# Antibody Fv design against Drosophila acylphosphatase

The target is acylphosphatase from Drosophila.

Target sequence: MSEAKAEAKAETKGMVMMSCDFQIKGQIPKEAFELFAAAQAQILGLRGYIMQVSENCFQGQLQGPQLVIETFKQVILSVAEYVAAVKEFVITNLTAIQECSYKTFEVKSTDDCDPQCATTAEPKAQDEPH

Starting Fv, each chain numbered sequentially: VH: EVKLEESGGGLVQPGGSMKLSCVASGFKFELHKKNWVRQSPEKGLEWVAEIEYDGGKYVTYYAESVKGRFTISSDKSKRSVYLQMNNLRAEDTGIYFCSLLNVVLNYWGQGTLVTVSS VL: QAVVTQESALTTSPGETVTLTCRSSTGAITRNHAVNWVQEKPDHLFTGLIGGTTIRMPGVPARFSGSLIGDKAALTITGAQTDDEAIYFCALIYLDYKVFGGGTKLTVL

A model of the two together, with the target as the first chain:
Amino acid sequence: MSEAKAEAKAETKGMVMMSCDFQIKGQIPKEAFELFAAAQAQILGLRGYIMQVSENCFQGQLQGPQLVIETFKQVILSVAEYVAAVKEFVITNLTAIQECSYKTFEVKSTDDCDPQCATTAEPKAQDEPH
Amino acid sequence: EVKLEESGGGLVQPGGSMKLSCVASGFKFELHKKNWVRQSPEKGLEWVAEIEYDGGKYVTYYAESVKGRFTISSDKSKRSVYLQMNNLRAEDTGIYFCSLLNVVLNYWGQGTLVTVSS
Amino acid sequence: QAVVTQESALTTSPGETVTLTCRSSTGAITRNHAVNWVQEKPDHLFTGLIGGTTIRMPGVPARFSGSLIGDKAALTITGAQTDDEAIYFCALIYLDYKVFGGGTKLTVL
């Protein structure tokens, strides 16, 4: 009884549509890593984006079944075994969703960044009640 | 090249204990999930345990048949994965394989034989 | 726990194409699943062939391919060779457990 319940629950969990943020760190020597990553995500049917945010860091969002998100992570980590460049793949804010907000998986550049994203970090004027 | 070499198998009496070891090379040790899988004539292939390093800590999973008796662990400095087996039973008899087995990877060692018999 | 079912035995000839299948008791195997294929030769020599349903492991000959066919996962050997005679297992890989099939004994005559 409990074994059957646990099995069914685990299978259902892996199929739940999820949204998450991700970050990949490492010294990846080839330009176009983000094109490779996007191709892998598209083959897997994942939606979201990837963007290089610094020389050693990529960030983005993944949307799809949780098992498939894990598959993407393992594919990227397997490339690390070839080039020894990826040091870290971190997933945060893993949240169940009803529908994907992205229609595909895209590569974004800093030029694609929403200007408000770049300017939303206003210096906080210290409003002290005195 | 991924290489996995198991050791520590042998003959043990029911109720006894045994520790298996697996020395691993050819991959970044902390990045990949490590597994023990066993094979017996009666049950075929059966996954036993998994360890991964996730979010700064080790996470472990066990097959129901071994929970409370077996403990998987690893040591990055020795590039080794261990399986501590306690309170062994005849049905634990089999060939135990160290494996990188996840949603993508599929690598196997040569196996080490464990015989639980009086 | 899911029961994974494979053909118990198949026979083929050198040069022929043969397809082994893997079925889950819990429903169709889809692109949202992960199926691994492993070859066993004497004496208990295991070689991982396919991971993630379709990804060939490094060094595995191109004649081995993984796919989905209908509701099943499949391992296809295109141009079978006599040394492909072996037992082939599939495994359904979940986030926190794995389930193996009973294996298919492939005979190449």
């Amino acid at each position: 009884m409990s074994e059957a319940k646990a099995e069914a629950k685990a299978e259902t969990k892996g199929m739940v549509m999820m949204s998450c943020d991700f970050q990949i760190k490492g010294q990846i020597p080839k330009e176009a890593f983000e094109l490779f990553a996007a191709a892998q995500a598209q083959i897997l049917g994942l939606r979201g984006y990837i963007m290089q945010v610094s020389e050693n860091c990529f960030q983005g969002q993944l949307q799809g079944p949780q098992l498939v998100i894990e598959t993407f992570k393992q594919v990227i980590l397997s490339v690390a075994e070839y080039v020894a460049a990826v040091k870290e793949f971190v997933i945060t804010n893993l949240t169940a969703i009803q529908e994907c907000s992205y229609k595909t998986f895209e590569v974004k550049s800093t030029d694609d960044c929403d200007p408000q994203c770049a300017t939303t970090a206003e210096p906080k004027a210290q409003d002290e009640p005195h | 090249e991924v290489k996995l070499e198991e050791s520590g198998g042998g003959l043990v009496q029911p109720g006894g204990s045994m520790k298996l070891s697996c020395v691993a090379s050819g991959f970044k040790f902390e990045l990949h999930k490590k597994n023990w899988v066993r094979q017996s004539p009666e049950k075929g292939l059966e996954w036993v345990a998994e360890i991964e390093y996730d979010g700064g800590k080790y996470v472990t999973y066990y097959a129901e048949s071994v929970k409370g008796r077996f403990t998987i662990s690893s040591d990055k400095s020795k590039r080794s994965v261990y399986l501590q087996m306690n309170n062994l039973r005849a049905e634990d008899t089999g060939i135990y394989f160290c494996s990188l087995l996840n949603v993508v990877l599929n690598y196997w060692g040569q196996g080490t034989l464990v015989t639980v018999s009086s | 726990q899911a029961v994974v079912t494979q053909e118990s035995a198949l026979t083929t000839s050198p040069g022929e194409t043969v397809t082994l299948t893997c079925r889950s008791s819990t429903g169709a195997i889809t692109r949202n699943h992960a199926v691994n294929w492993v070859q066993e030769k004497p004496d208990h020599l295991f070689t991982g062939l396919i991971g993630g349903t379709t990804i060939r492991m490094p060094g595995v000959p191109a004649r081995f391919s993984g796919s989905l066919i209908g509701d099943k996962a499949a391992l296809t050997i295109t141009g079978a060779q006599t040394d492909d005679e072996a037992i082939y297992f599939c495994a359904l890989i979940y986030l926190d457990y794995k389930v193996f099939g009973g294996g298919t004994k492939l005979t190449v005559l």

All structures and outcomes here are computed predictions, not measurements.

## L:Thr26Lys/L:Leu95His

L:Thr26 hydrogen-bonds to Glu11, and L:Leu95 in CDR-L3 rests against Gln66, Leu67 and Glu70 (H: and L: mark the binder's heavy and light chains; unprefixed residues are the target's). The verdict on this mutant is much weaker predicted binding than the parent, the best design so far. No reliable pose emerges. A polar histidine may suit the Leu67 surface poorly, though either mutation could be responsible.

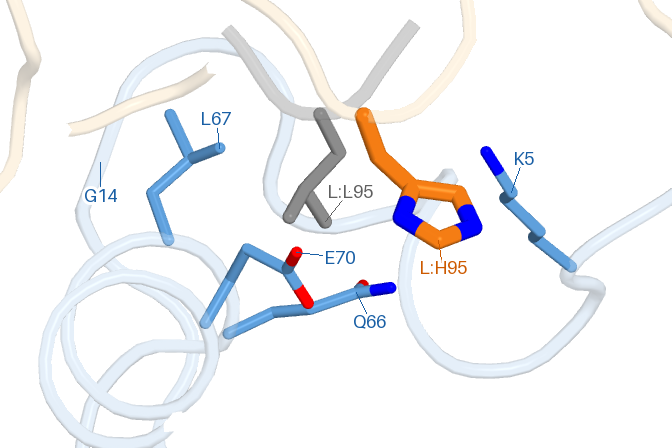
L:Leu95His with target Lys5, Gly14, Gln66, Leu67 and Glu70; the old side chain is gray, the new one orange and the target blue. Dashes in these pictures mark polar contacts in a single prediction; the discussion ignores those that don't recur across predictions.

## L:Arg31Met/L:Ala34Ser

In CDR-L1, L:Arg31 grazes Leu44, Gly45 and Val68, and L:Ala34 grazes Leu67. With both mutations in place, the binder is predicted to underperform the parent. L:Met31 only brushes Val68, L:Ser34 has no stable contact, and the light chain's N-terminus lets go of Glu7. The pair seems to thin an already sparse contact.

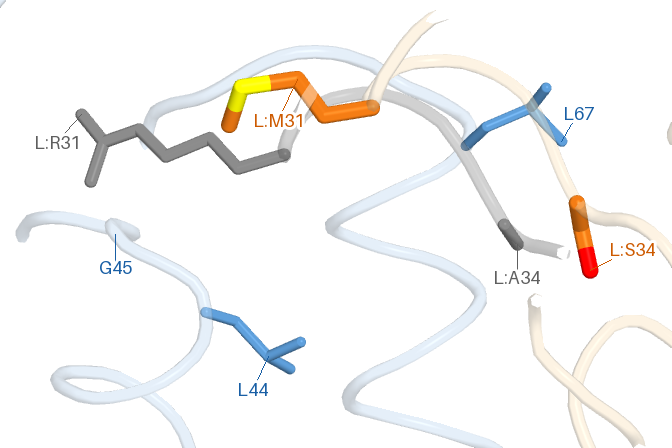
L:Arg31Met/L:Ala34Ser with target Leu44, Gly45 and Leu67.

## L:Asn32Tyr/L:Tyr94Asn

L:Asn32 lies against Met15, Pro65 and Val68, while L:Tyr94 contacts and hydrogen-bonds to Glu11. If the binder takes on these mutations, its predicted engagement is about the same, and the parent stays. L:Tyr32 covers the same patch. L:Asn94 gives up Glu11 and skims Gly14 and Leu67, and the N-terminal contacts with Glu7 disappear. Either those links matter little or the new ring compensates.

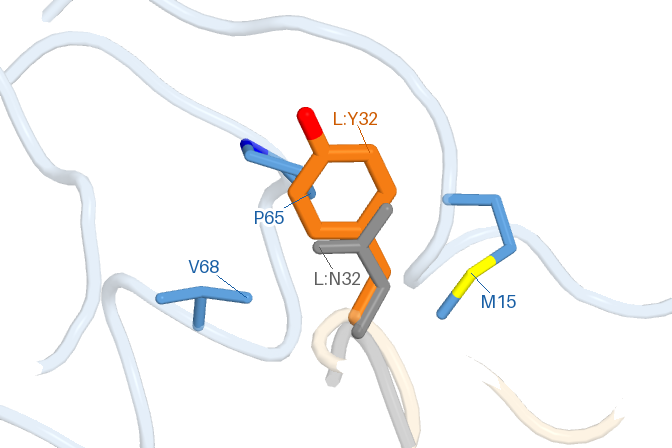
L:Asn32Tyr with target Met15, Pro65 and Val68.

## H:Glu30Leu/L:Ala34Met

H:Glu30 in CDR-H1 has no stable target contact, and L:Ala34 hardly reaches Leu67. This pair seems to help predicted binding, and the mutant becomes the parent. L:Met34 packs against Leu67 and Thr71, while H:Leu30 stays off the target. The long, flexible methionine probably fills space beside the target helix, outweighing the lost contacts of L:Ala2 with Glu7 and L:Asn32 with Met15. Removing the H:Glu30 charge could also contribute.

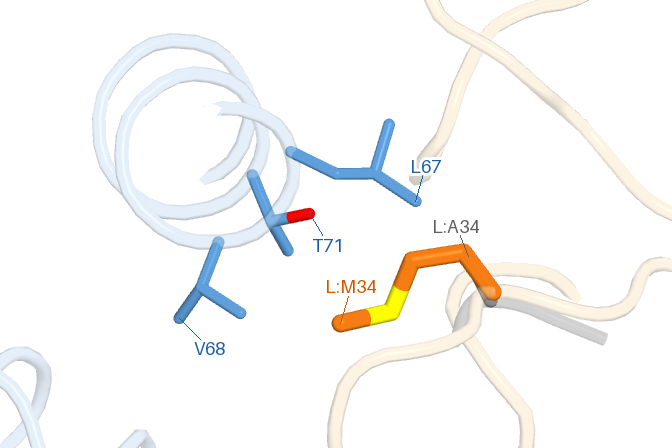
L:Ala34Met with target Leu67, Val68 and Thr71.

## L:Ile55Leu/L:Tyr94Phe

L:Ile55 in CDR-L2 brushes Val75, and L:Tyr94 now only skims Glu11 and Leu67. The result is weaker predicted binding, so the parent is kept. L:Leu55 drifts off the target, and L:Phe94, lacking the hydroxyl, retains just a faint touch on Leu67. Such marginal contacts do not explain the drop well.

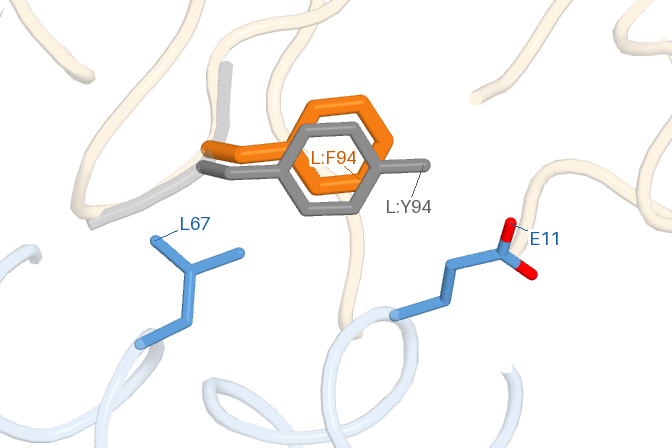
L:Tyr94Phe with target Glu11 and Leu67.

## H:Leu31Phe/L:Asn32Ile

H:Leu31 sits on Leu77, and L:Asn32 on Pro65 and Val68. Carrying this pair, the binder is predicted to fall far below the parent. The model cannot place it with confidence. A rigid ring may fit badly beside Leu77, or the β-branched isoleucine may distort CDR-L1. Bulk alone at L:32 is an unlikely cause, since tyrosine fits there.

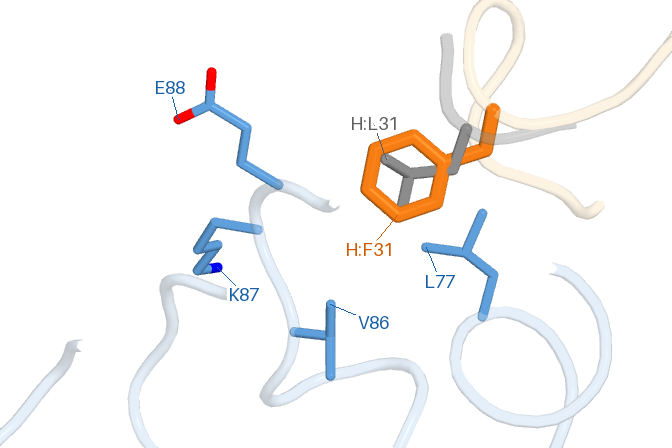
H:Leu31Phe with target Leu77, Val86, Lys87 and Glu88.

## L:Asn32Tyr/L:Met34Ala

L:Asn32 contacts Pro65 and Val68, and L:Met34 contacts Leu67 and Thr71. Should the binder adopt these mutations, its engagement is expected to be impaired, and neither is kept. L:Tyr32 adds Met15, but L:Ala34 loses Thr71 and scarcely meets Leu67. Because L:Tyr32 appears in a neutral mutant earlier, losing the methionine's packing is the likelier cause.

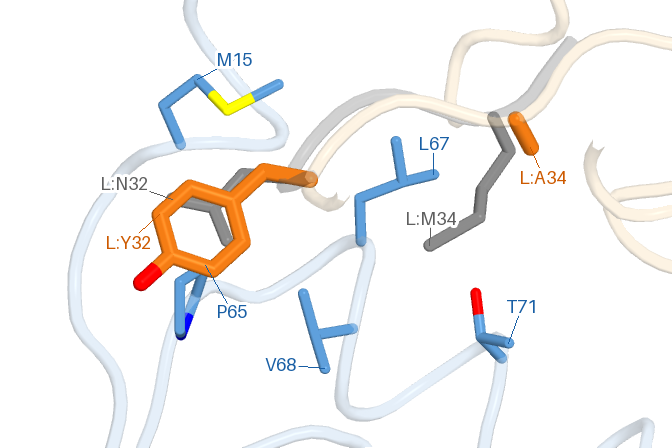
L:Asn32Tyr/L:Met34Ala with target Met15, Pro65, Leu67, Val68 and Thr71.

## H:Asp54Pro/H:Leu105Phe

H:Asp54 in CDR-H2 forms a salt bridge with Lys73, and H:Leu105 in CDR-H3 leans on Ser78. These mutations appear to hurt predicted binding severely and are dropped. No dependable pose is found. Proline removes the charge that pairs with Lys73 and constrains the backbone, while phenylalanine may crowd Ser78; either could account for the loss.

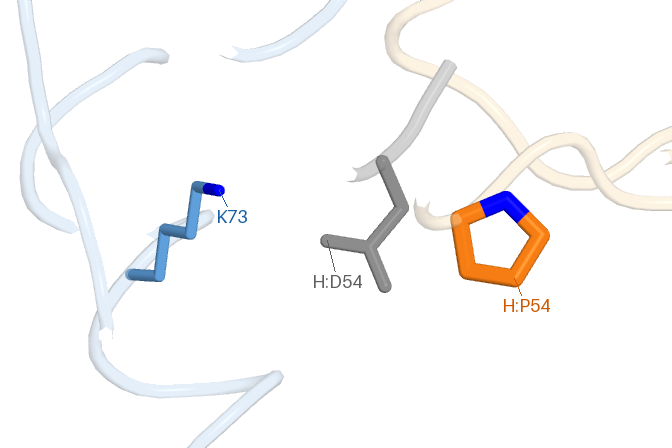
H:Asp54Pro with target Lys73.

## H:Val104Ala/L:Met34Ile

H:Val104 packs against Gln74 and Val75, and L:Met34 against Leu67 and Thr71. The upshot is far weaker predicted binding, leaving the parent in place. L:Ile34 keeps the methionine's partners, but H:Ala104 trades Val75 for Thr71. The pose shifts, breaking the H:Asp54 salt bridge to Lys73 and the hold of H:Asn102 on Gln74. Valine's bulk may seat CDR-H3 on the helix, although isoleucine's different shape could also move the binder.

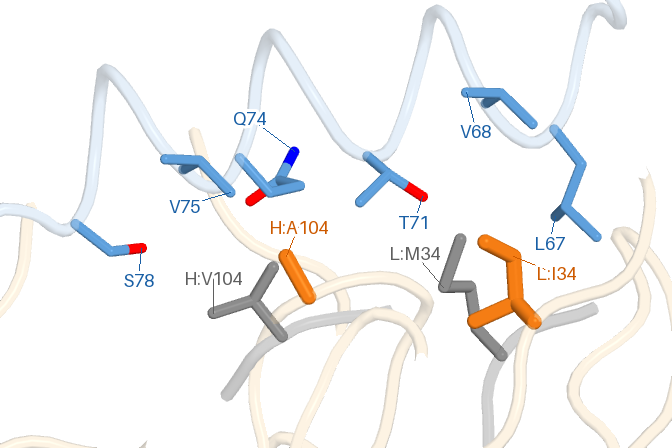
H:Val104Ala/L:Met34Ile with target Leu67, Val68, Thr71, Gln74, Val75 and Ser78.

## H:Val103Thr/L:Asp96Glu

H:Val103 lies across Leu67, Glu70, Thr71 and Gln74, whereas L:Asp96 makes no lasting contact. With this pair, the binder outperforms the parent in the prediction and replaces it. H:Thr103 packs against Leu67 and Thr71 and hydrogen-bonds to Thr71. L:Glu96 forms a salt bridge with Lys13, and L:Met34 gains Val68. Both mutations plausibly help: threonine adds a hydroxyl to a valine-like shape, and glutamate reaches farther than aspartate.

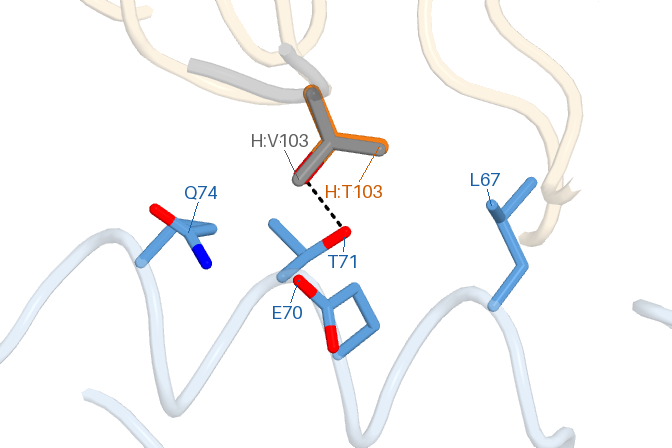
H:Val103Thr with target Leu67, Glu70, Thr71 and Gln74.

## H:Asn102Arg/L:Tyr94Pro

H:Asn102 rests on Gln74 and hydrogen-bonds to it, and L:Tyr94 lies against Glu11. If these mutations go in, predicted engagement is badly impaired, so the parent stands. The complex has no trustworthy pose. Arginine may be too long for the space at Gln74, and proline may bend CDR-L3 out of shape.

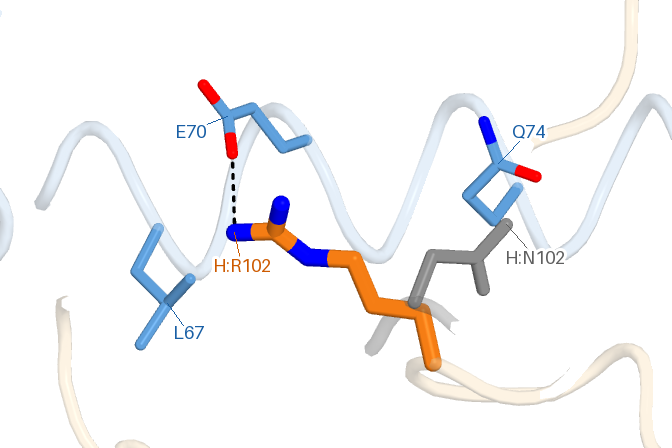
H:Asn102Arg with target Leu67, Glu70 and Gln74.

## H:Leu31Tyr/H:Gly55Trp

H:Leu31 now lightly touches Leu77, Val86 and Lys87, and H:Gly55 has no stable contact. The pair seems to hurt predicted binding and is set aside. Yet H:Tyr31 packs against Leu77 and hydrogen-bonds to the Lys87 backbone. H:Trp55 contacts Ile91 and Thr92 and bonds to the Ile91 backbone, and H:Tyr53 reaches Pro129. These added contacts do not explain the decline; replacing a flexible glycine may strain CDR-H2.

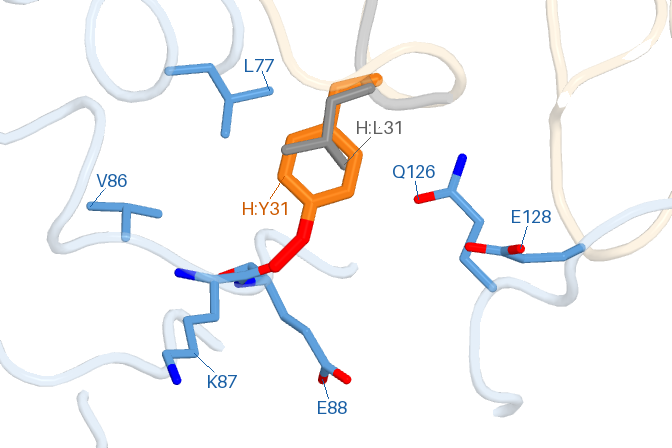
H:Leu31Tyr with target Leu77, Val86, Lys87, Glu88, Gln126 and Glu128.

## H:Leu31Asn/H:Thr103Val

H:Leu31 grazes Leu77, Val86 and Lys87, while H:Thr103 contacts Leu67 and hydrogen-bonds to Thr71. Here the prediction is much weaker binding, and the parent remains. H:Asn31 only skims Leu77, and H:Val103 regains its earlier packing without the hydrogen bond. L:Thr26 bonds to Glu11, but H:Lys28 loses the Val86 backbone, L:Met34 loses Val68 and L:Tyr97 loses Glu11. Earlier parents tolerate H:Val103, so a polar residue beside Leu77 may add to the cost of removing the hydroxyl.

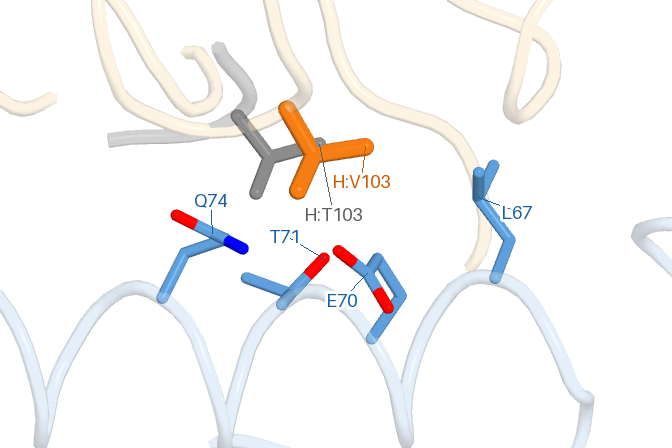
H:Thr103Val with target Leu67, Glu70, Thr71 and Gln74.

## L:Thr26Pro/L:Ile93Val

L:Thr26 just reaches Glu11, and L:Ile93 just reaches Leu67. With these mutations, the binder roughly matches the parent's predicted binding and does not replace it. L:Pro26 has no stable contact, and L:Val93 still brushes Leu67. Both positions appear peripheral in this parent.

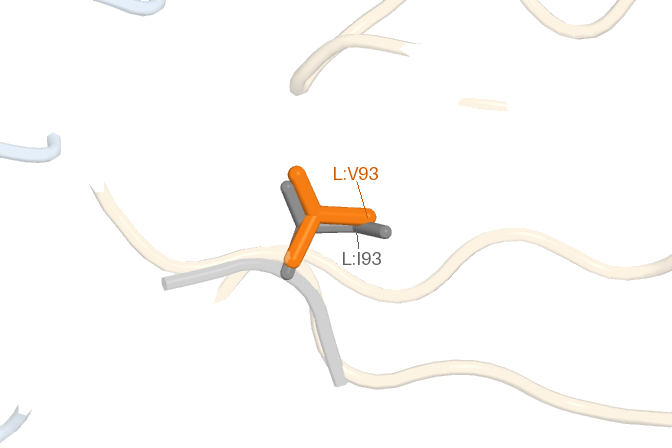
L:Ile93Val, with no target residue close enough to be drawn.

## H:Asn102Ser/H:Leu105Thr

H:Asn102 packs against and hydrogen-bonds to Gln74, and H:Leu105 rests on Ser78. If the binder takes on this pair, its engagement is expected to be enhanced, and both mutations are carried forward. H:Ser102 preserves the Gln74 interactions, while H:Thr105 only grazes Ser78. H:Leu31 settles against Lys87, though H:Lys28 loses its bond to Val86 and L:Tyr97 leaves Ala10. Smaller polar residues may let CDR-H3 sit more comfortably, consistent with the poor showing of mutants carrying H:Arg102 or H:Phe105.

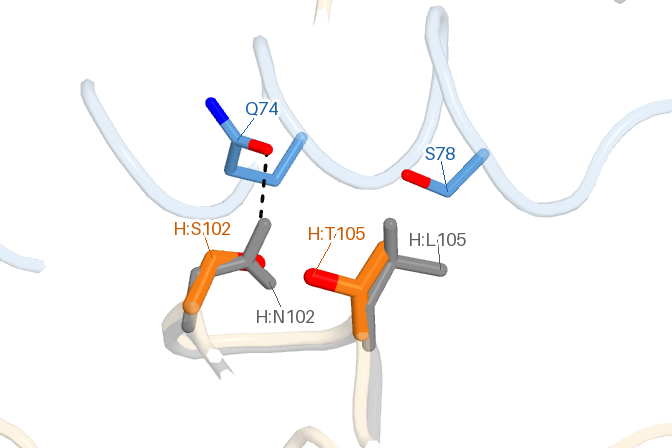
H:Asn102Ser/H:Leu105Thr with target Gln74 and Ser78.

## The resulting design

The best design carries H:Glu30Leu/H:Asn102Ser/H:Val103Thr/H:Leu105Thr/L:Ala34Met/L:Asp96Glu. It is predicted to bind far better than the starting Fv, with a confidently modelled interface.

Final sequence: VH: EVKLEESGGGLVQPGGSMKLSCVASGFKFLLHKKNWVRQSPEKGLEWVAEIEYDGGKYVTYYAESVKGRFTISSDKSKRSVYLQMNNLRAEDTGIYFCSLLSTVTNYWGQGTLVTVSS VL: QAVVTQESALTTSPGETVTLTCRSSTGAITRNHMVNWVQEKPDHLFTGLIGGTTIRMPGVPARFSGSLIGDKAALTITGAQTDDEAIYFCALIYLEYKVFGGGTKLTVL

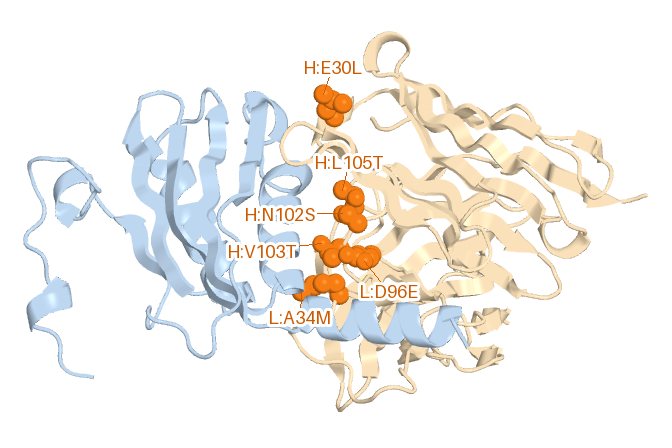
The whole final complex, with the target pale blue, the binder pale orange and side chains that differ from the start as orange spheres.

## What this target wants from a binder

The predictions favor a close fit along the target helix from Gln66 to Ser78. Because mutations come in pairs, the preferences at individual positions remain inferences.

The hydrophobic patch around Leu67 appears to want aliphatic side chains, with methionine at L:34 and leucine at L:95. Valine at H:104 covers Val75, and leucine at H:31 covers Leu77. The helix's polar residues suit small hydrogen-bonding partners: threonine at H:103 for Thr71 and serine at H:102 for Gln74, with a compact residue at H:105 near Ser78.

Complementary charges flank this core, pairing H:Lys33 with Glu70, H:Asp54 with Lys73 and L:Glu96 with Lys13. Like charges remain close where H:Glu52 meets Glu70 and H:Glu46 meets Glu3, and relieving them is untested. L:26 and L:93 tolerate modest changes.

The predictions argue against bulky residues at H:102 or H:105, shrinking H:104 or L:34, and replacing leucine at H:31 or L:95. Proline at H:54 or L:94 is also suspect. Extra contacts from large aromatics at the rim do not by themselves bring better predicted binding.